# Shaping a minibinder against a four helix bundle protein

The target, a four helix bundle protein or one domain of it: MMLQKFFLKDEIFGLVNQMRRCAVSVPSNIAEGCGRQTAKDTINFLHISRGSLYELETQCYLALDQKYIDENNFTIILNQIQISKKLLNGFINYYKKI

The starting minibinder, 89 residues long: QEEEDYEFPKKAFKELYKVVFEIVILIAKIVLEVAGEEGEDGDGEEVIETILEMLEQVKELMKEMMEKAKKGFKKNYKKMKKKLKEKFQ

The two are predicted to dock like this:
């Protein structure tokens, strides 16, 4: 019982830390890109941000599969991720026009 | 129209902030459920303090990122207007 709960606890914290890192990385790379001097540099950071958003989406599916979250919470977060995908693509298109 | 162009980055970061905060809250719920099942020996208090510190760190980081992005969007918009003026001289 103690050994099994120890492994489950470590697995939850590992996935949780990865999800937190990816979620923060999305706006962080947009902000970093906004400080760059060329549109090419900015777009590179926006692509990194987009990669983090897809990584976060995958981690949400893993959390559902492992039963760390229920379907209601999963649906809420997934909807926010879809909105963020649209906004991020808007950022990329905005910088392509500059 | 120009004021709306300045408002786009602000709205976008507000929505991304909501996603980050919702995920952090979801993470907090998961950790509290695990601690509640195992933390009769006081682990729950340490977990709660860790979660509160994490939420505060995320909140401060998002404030910094929003200010940086706002300044960058204004700077890039001014560059675009200057390029258009030079093109039509």
């Amino acid at each position: 019982m103690m050994l099994q709960k120890f492994f489950l606890k470590d697995e939850i914290f590992g996935l949780v830390n990865q999800m937190r890192r990816c979620a923060v990385s999305v706006p962080s790379n947009i902000a970093e890109g906004c400080g760059r001097q060329t549109a090419k540099d900015t777009i590179n950071f926006l692509h990194i941000s987009r990669g983090s958003l897809y990584e976060l989406e995958t981690q949400c599916y893993l959390a559902l599969d492992q039963k760390y979250i229920d379907e209601n919470n999963f649906t809420i977060i997934l909807n926010q991720i879809q909105i963020s995908k649209k906004l991020l693509n808007g950022f990329i298109n905005y910088y392509k026009k500059i | 129209q120009e004021e709306e162009d300045y408002e786009f980055p602000k709205k976008a970061f507000k929505e991304l902030y909501k996603v980050v905060f919702e995920i952090v809250i979801l993470i907090a719920k998961i950790v509290l459920e695990v601690a509640g099942e195992e933390g009769e020996d006081g682990d729950g208090e340490e977990v709660i303090e860790t979660i509160l510190e994490m939420l505060e760190q995320v909140k401060e980081l998002m404030k910094e990122m929003m200010e940086k992005a706002k300044k960058g969007f204004k700077k890039n918009y001014k560059k675009m207007k200057k390029k258009l003026k030079e093109k039509f001289q």

The site is mostly helical. It offers nonpolar side chains such as the target's Met19, Pro27, Ile77, Leu87 and Phe91, alongside polar ones such as Lys9, Glu32 and Gln80.

Every structure here, and every gain, loss or tie, is a computed estimate rather than a measurement. Each round makes replacements in the best binder so far, called the reference, and they are carried forward only if the variant comes out ahead.

## Nonpolar positions on the two binder helices

What follows from changing Phe73 to Leu in the binder's second helix? The starting design has no reliable placement on the target, so Phe73 has no known partners.

The variant comes out behind in the prediction. It also lacks a reliable placement, so no contact explains the loss.

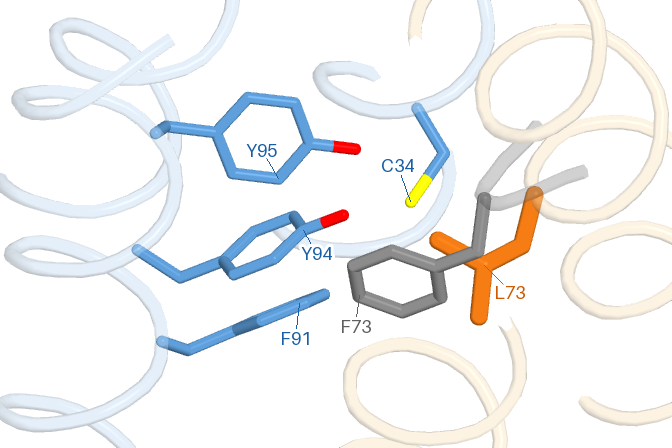
Binder Phe73 to Leu near target Cys34, Phe91, Tyr94 and Tyr95, with the old side chain gray, the new one orange and target residues blue. Throughout, dashed lines are the polar contacts of just the one model drawn; the text follows the consensus of the predictions, so the two can differ.

How does Leu16 to Asp fare in the first helix, where contacts are equally undefined?

The prediction puts it behind, again with no settled pose. Aspartate adds charge and favors helices less than leucine, and either could contribute.

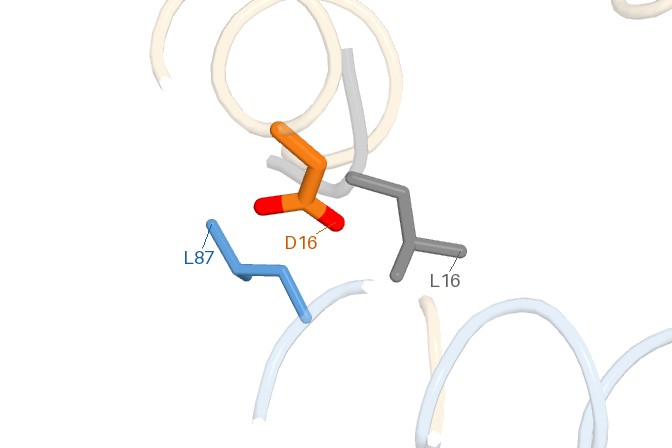
Binder Leu16 to Asp near target Leu87.

What about Phe8 to Lys, Val19 to Thr and Val34 to Glu together? These first-helix residues have no established partners yet.

This round comes out behind in the prediction, and the placement stays uncertain. All three trade nonpolar surface for polar groups, but their effects cannot be separated.

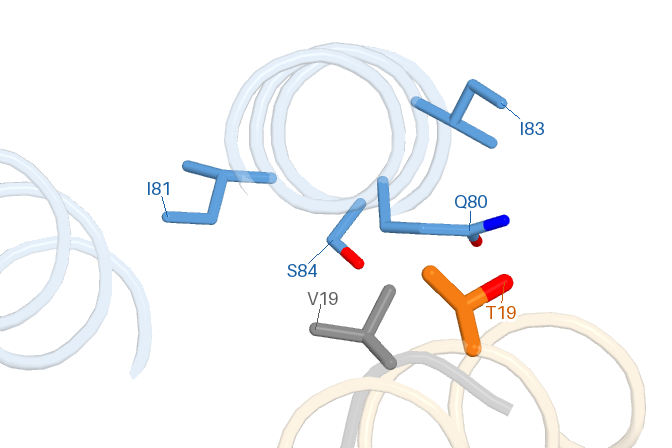
Binder Val19 to Thr near target Gln80, Ile81, Ile83 and Ser84.

Does Phe73 to Arg, a long charged side chain for a ring with unknown contacts, help or hurt?

Arginine comes out behind in the prediction, and there is no trustworthy interface to show why.

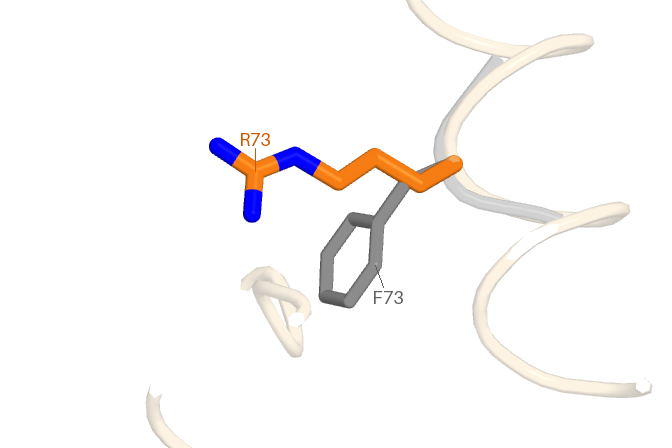
Binder Phe73 to Arg, with no target residue near enough to draw.

And what of Phe73 to Val, a small branched side chain at the same position?

It too falls behind in the prediction, without a dependable pose. Leucine, arginine and valine all lack the aromatic ring, which suggests that the ring is useful, perhaps to the binder's own fold.

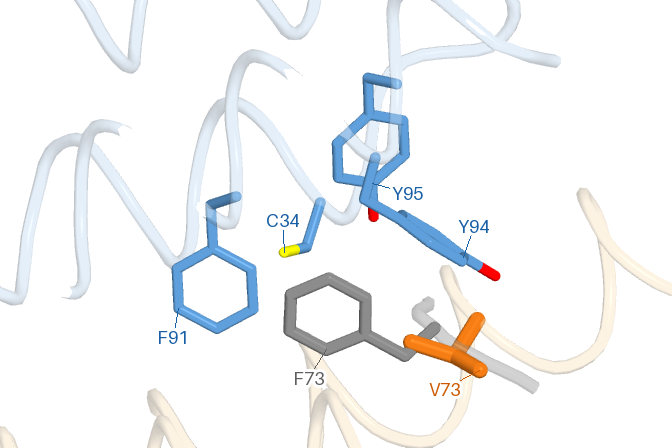
Binder Phe73 to Val near target Cys34, Phe91, Tyr94 and Tyr95.

What happens when Ala12 to Ile in the first helix joins Met62 to Phe and Asn76 to His in the second? None of the old residues has defined contacts.

The variant comes out far ahead in the prediction and becomes the reference, with a well-defined pose. Binder Ile12 rests against target Leu87 and Phe91, and binder Phe62 against target Pro27. Binder His76 lies against target Cys34 and Tyr95, hydrogen bonding to Tyr95 and to the backbone of target Arg36. Added nonpolar surface and directional bonds plausibly anchor the helices, though no single replacement can take the credit.

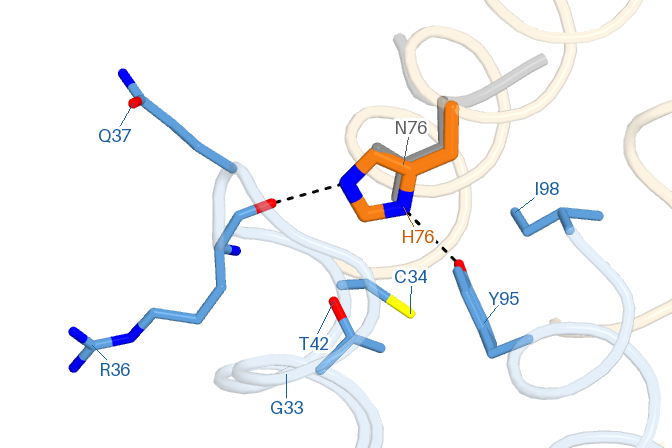
Binder Asn76 to His near target Gly33, Cys34, Arg36, Gln37, Thr42, Tyr95 and Ile98.

## Along the first helix

Binder Pro9 only grazes target Phe91. What does Pro9 to Ala do?

It comes out far behind in the prediction, and the pose becomes uncertain. So slight a contact hardly explains this. Proline restricts the backbone and may set the geometry near the start of the helix.

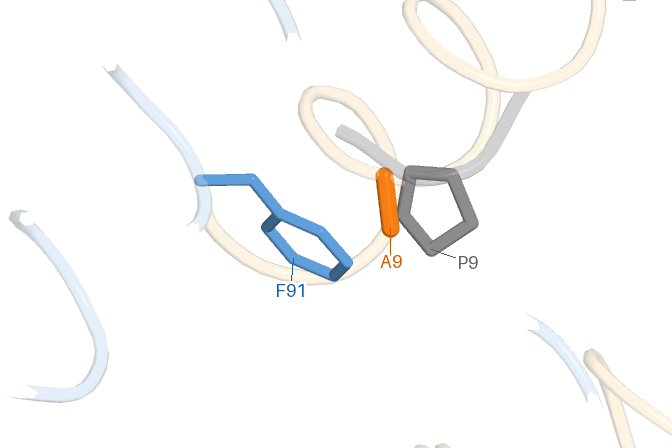
Binder Pro9 to Ala near target Phe91.

Binder Ile23 sits against target Met19, Leu56 and Ile77. How does Ile23 to Phe compare?

The prediction places it behind the reference. The ring keeps target Met19 and Ile77, loses Leu56 and reaches Gln59 and Cys60. Neighbors shift too: binder Leu16 trades target Pro27 for Leu53, binder Ile27 trades target Arg20 for Leu15 and Met19, and binder Glu22 leaves target Ile76. The bulkier ring probably nudges the helix into a poorer fit.

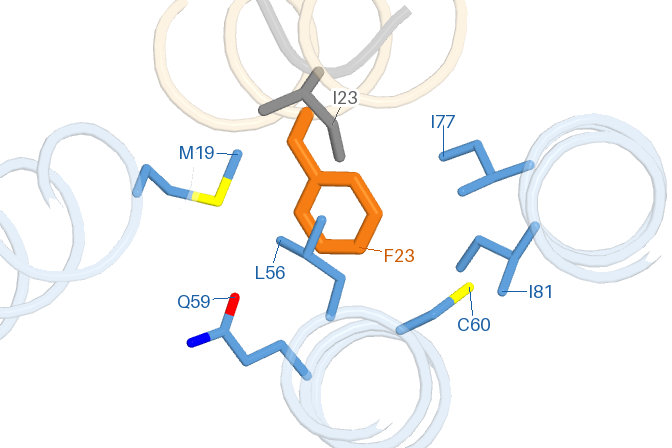
Binder Ile23 to Phe near target Met19, Leu56, Gln59, Cys60, Ile77 and Ile81.

Binder Leu26 touches target Ile69. Where does Leu26 to Lys leave the design?

It lands far behind in the prediction, with no reliable placement. Lysine is long and charged, and likely suits this nonpolar partner less than compact leucine does.

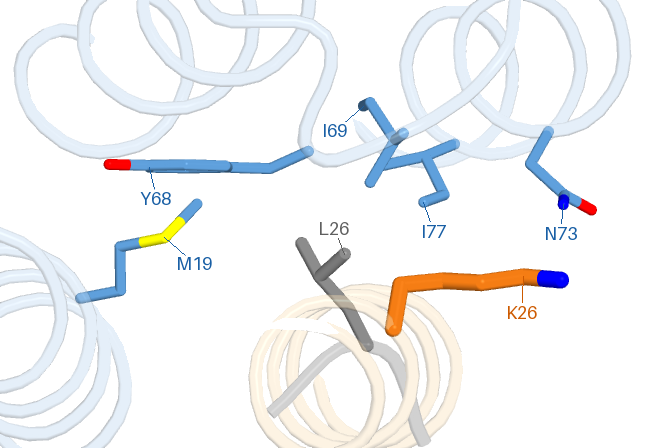
Binder Leu26 to Lys near target Met19, Tyr68, Ile69, Asn73 and Ile77.

What is the effect of Phe13 to Gln, given that this binder ring covers target Pro27 and Ile30?

Glutamine comes out far behind in the prediction, and the defined pose disappears. A flexible amide is probably a poor substitute for a broad ring over two nonpolar side chains.

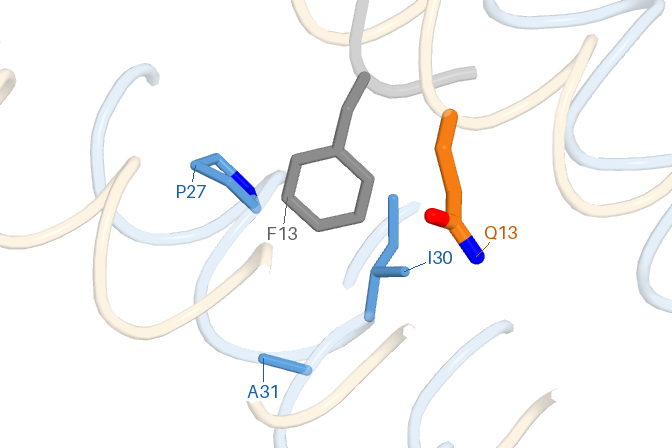
Binder Phe13 to Gln near target Pro27, Ile30 and Ala31.

Binder Leu16 now contacts target Val26 and Pro27. How does Leu16 to Glu turn out?

The prediction leaves it far behind, without a settled pose. Burying a carboxylate against these residues would shed water without supplying a partner for the charge, a likely cost that also fits the earlier aspartate result.

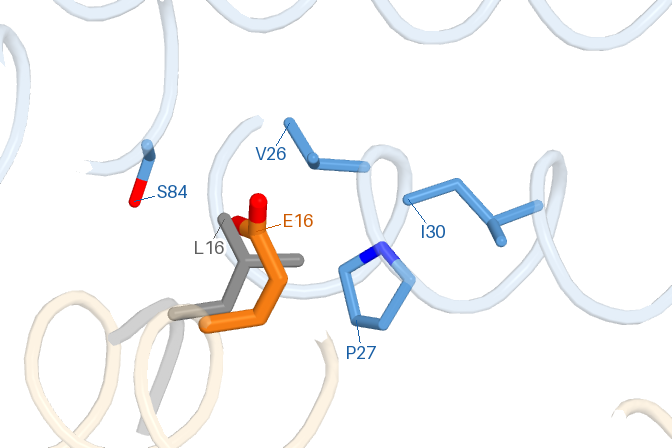
Binder Leu16 to Glu near target Val26, Pro27, Ile30 and Ser84.

What about Leu16 to Phe, starting from the same contacts with target Val26 and Pro27?

This also comes out far behind in the prediction and loses its placement. Being nonpolar is apparently not enough. Taken with the two acids, the result suggests that the position needs leucine's size and shape as well.

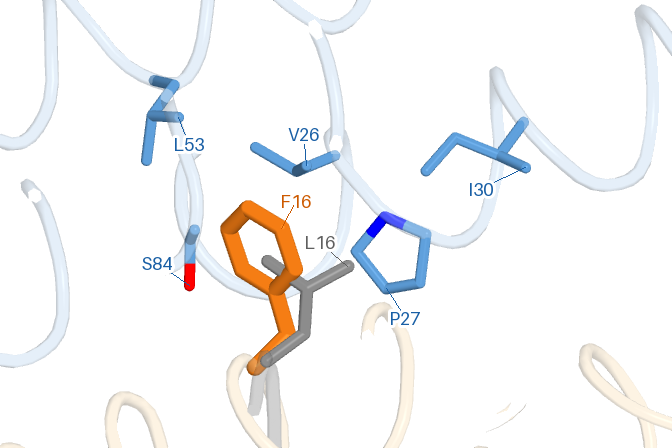
Binder Leu16 to Phe near target Val26, Pro27, Ile30, Leu53 and Ser84.

How does Leu26 to Tyr fare at the contact with target Ile69?

Tyrosine finishes far behind in the prediction, with an uncertain pose. Like lysine, it is longer than leucine and has a polar tip, so crowding or buried polarity could account for both losses.

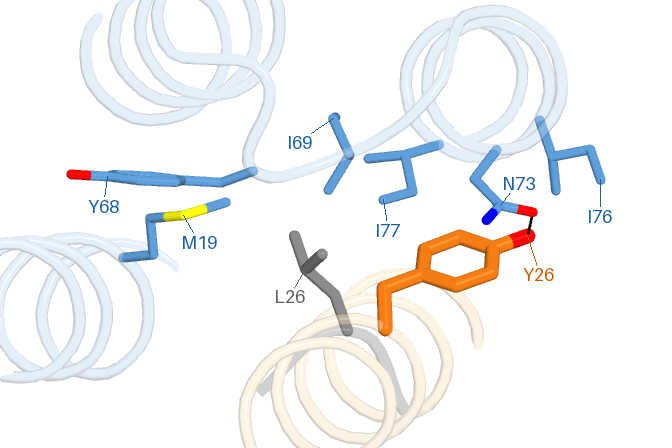
Binder Leu26 to Tyr near target Met19, Tyr68, Ile69, Asn73, Ile76 and Ile77.

## The edges and middle of the interface

In the second helix, binder Met80 meets Ile98, the target's last residue. What comes of Met80 to His?

It comes out ahead in the prediction and becomes the reference. Histidine touches the same target residue, so the contacts do not explain the gain. A partly polar ring may suit this edge better than methionine.

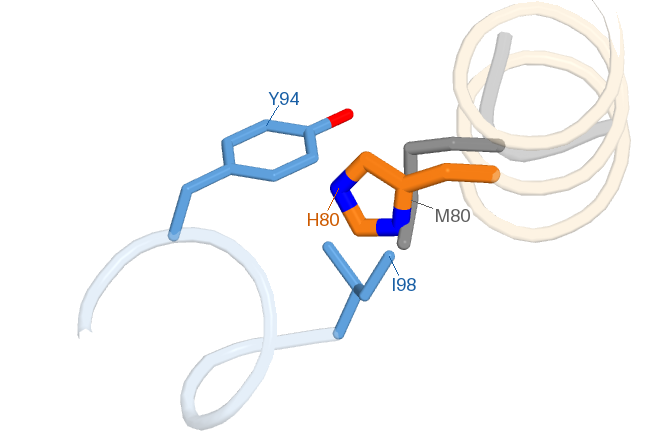
Binder Met80 to His near target Tyr94 and Ile98.

With binder His80 in place, Pro9 still just brushes target Phe91. What does Pro9 to Ala do in this setting?

Once more it is far behind in the prediction, with no dependable pose. The repeat is consistent with a role for proline in shaping the backbone.

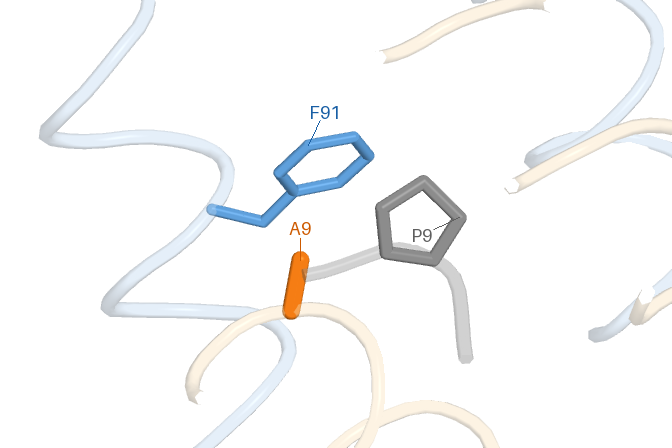
Binder Pro9 to Ala near target Phe91.

Binder Met65, in the second helix, lies over target Pro27, Ser28 and Ala31. How does Met65 to Leu compare?

Leucine comes out ahead in the prediction, making this the new reference. It keeps all three partners. Elsewhere binder Leu26 gains target Tyr68 and binder Leu61 gains target Val24, while binder Glu22 loses target Ile76. The shorter, less flexible side chain may let both helices settle more snugly.

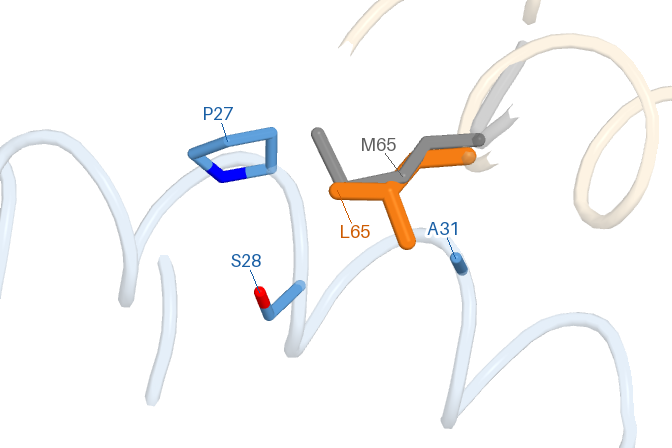
Binder Met65 to Leu near target Pro27, Ser28 and Ala31.

What results from combining Val19 to Leu, Ile30 to Val and Gly72 to Lys? In the first helix, Val19 touches target Gln80 and Ile81, and Ile30 touches target Val16 and Tyr68. In the second, Gly72 skims target Cys34.

The combination comes out far behind in the prediction. Binder Leu19 adds target Leu56, binder Val30 switches to target Ile12 and Phe13, and binder Lys72 meets target Cys34 and Gly35. Binder Glu15 gains hydrogen bonds to target Gln80, and binder Glu22 moves from target Ile77 to Ile76. The recently gained contacts with target Tyr68 and Val24 vanish. The binder seems to shift into a poorer fit despite its new bonds, and no one replacement can be blamed.

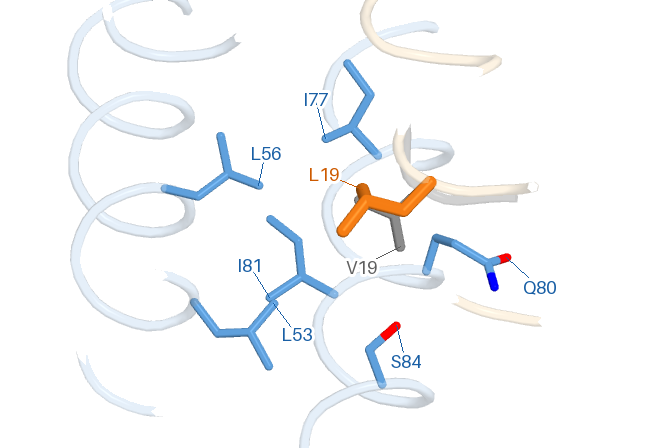
Binder Val19 to Leu near target Leu53, Leu56, Ile77, Gln80, Ile81 and Ser84.

## What this target wants from a binder

The best design carries Ala12 to Ile, Met62 to Phe, Met65 to Leu, Asn76 to His and Met80 to His. It comes out far ahead of the start in the prediction, with a confidently modelled interface.

Its sequence: QEEEDYEFPKKIFKELYKVVFEIVILIAKIVLEVAGEEGEDGDGEEVIETILEMLEQVKELFKELMEKAKKGFKKHYKKHKKKLKEKFQ

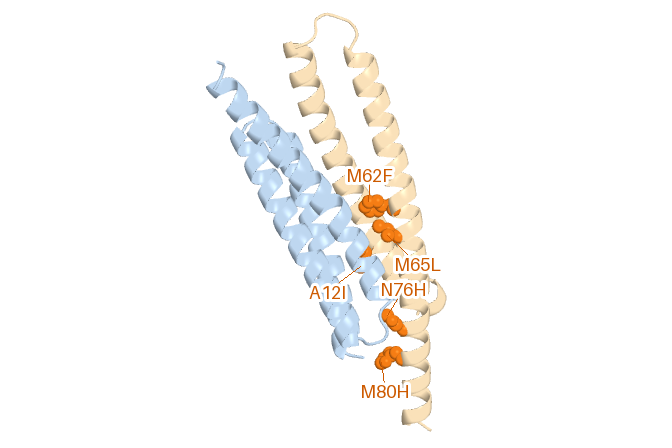
The final complex, with the target pale blue, the binder pale orange and side chains that differ from the start as orange spheres.

The predictions favor a closely fitted nonpolar stripe on the binder's first helix. Phe8 and Ile12 cover the area around target Phe91, and Phe13 covers target Pro27 and Ile30. Medium aliphatic side chains follow: binder Leu16 on target Val26, binder Ile23 on target Leu56, and binder Leu26 on target Met19, Tyr68 and Ile69.

On the second helix, they favor Phe62 and Leu65 around target Pro27, aromatic Phe73 against target Phe91, Tyr94 and Tyr95, hydrogen-bonding His76 by target Arg36 and Tyr95, and His80 beside target Ile98. Binder Ile12, Phe62 and His76 are supported only as a group. Binder Glu38 and Lys68 form modelled salt bridges with target Lys9 and Glu32, respectively, though neither is varied.

The predictions disfavor removing binder Pro9, giving up the rings at binder positions 13 and 73, and placing charge at 16 or 26 or aromatic bulk at 16, 23 or 26.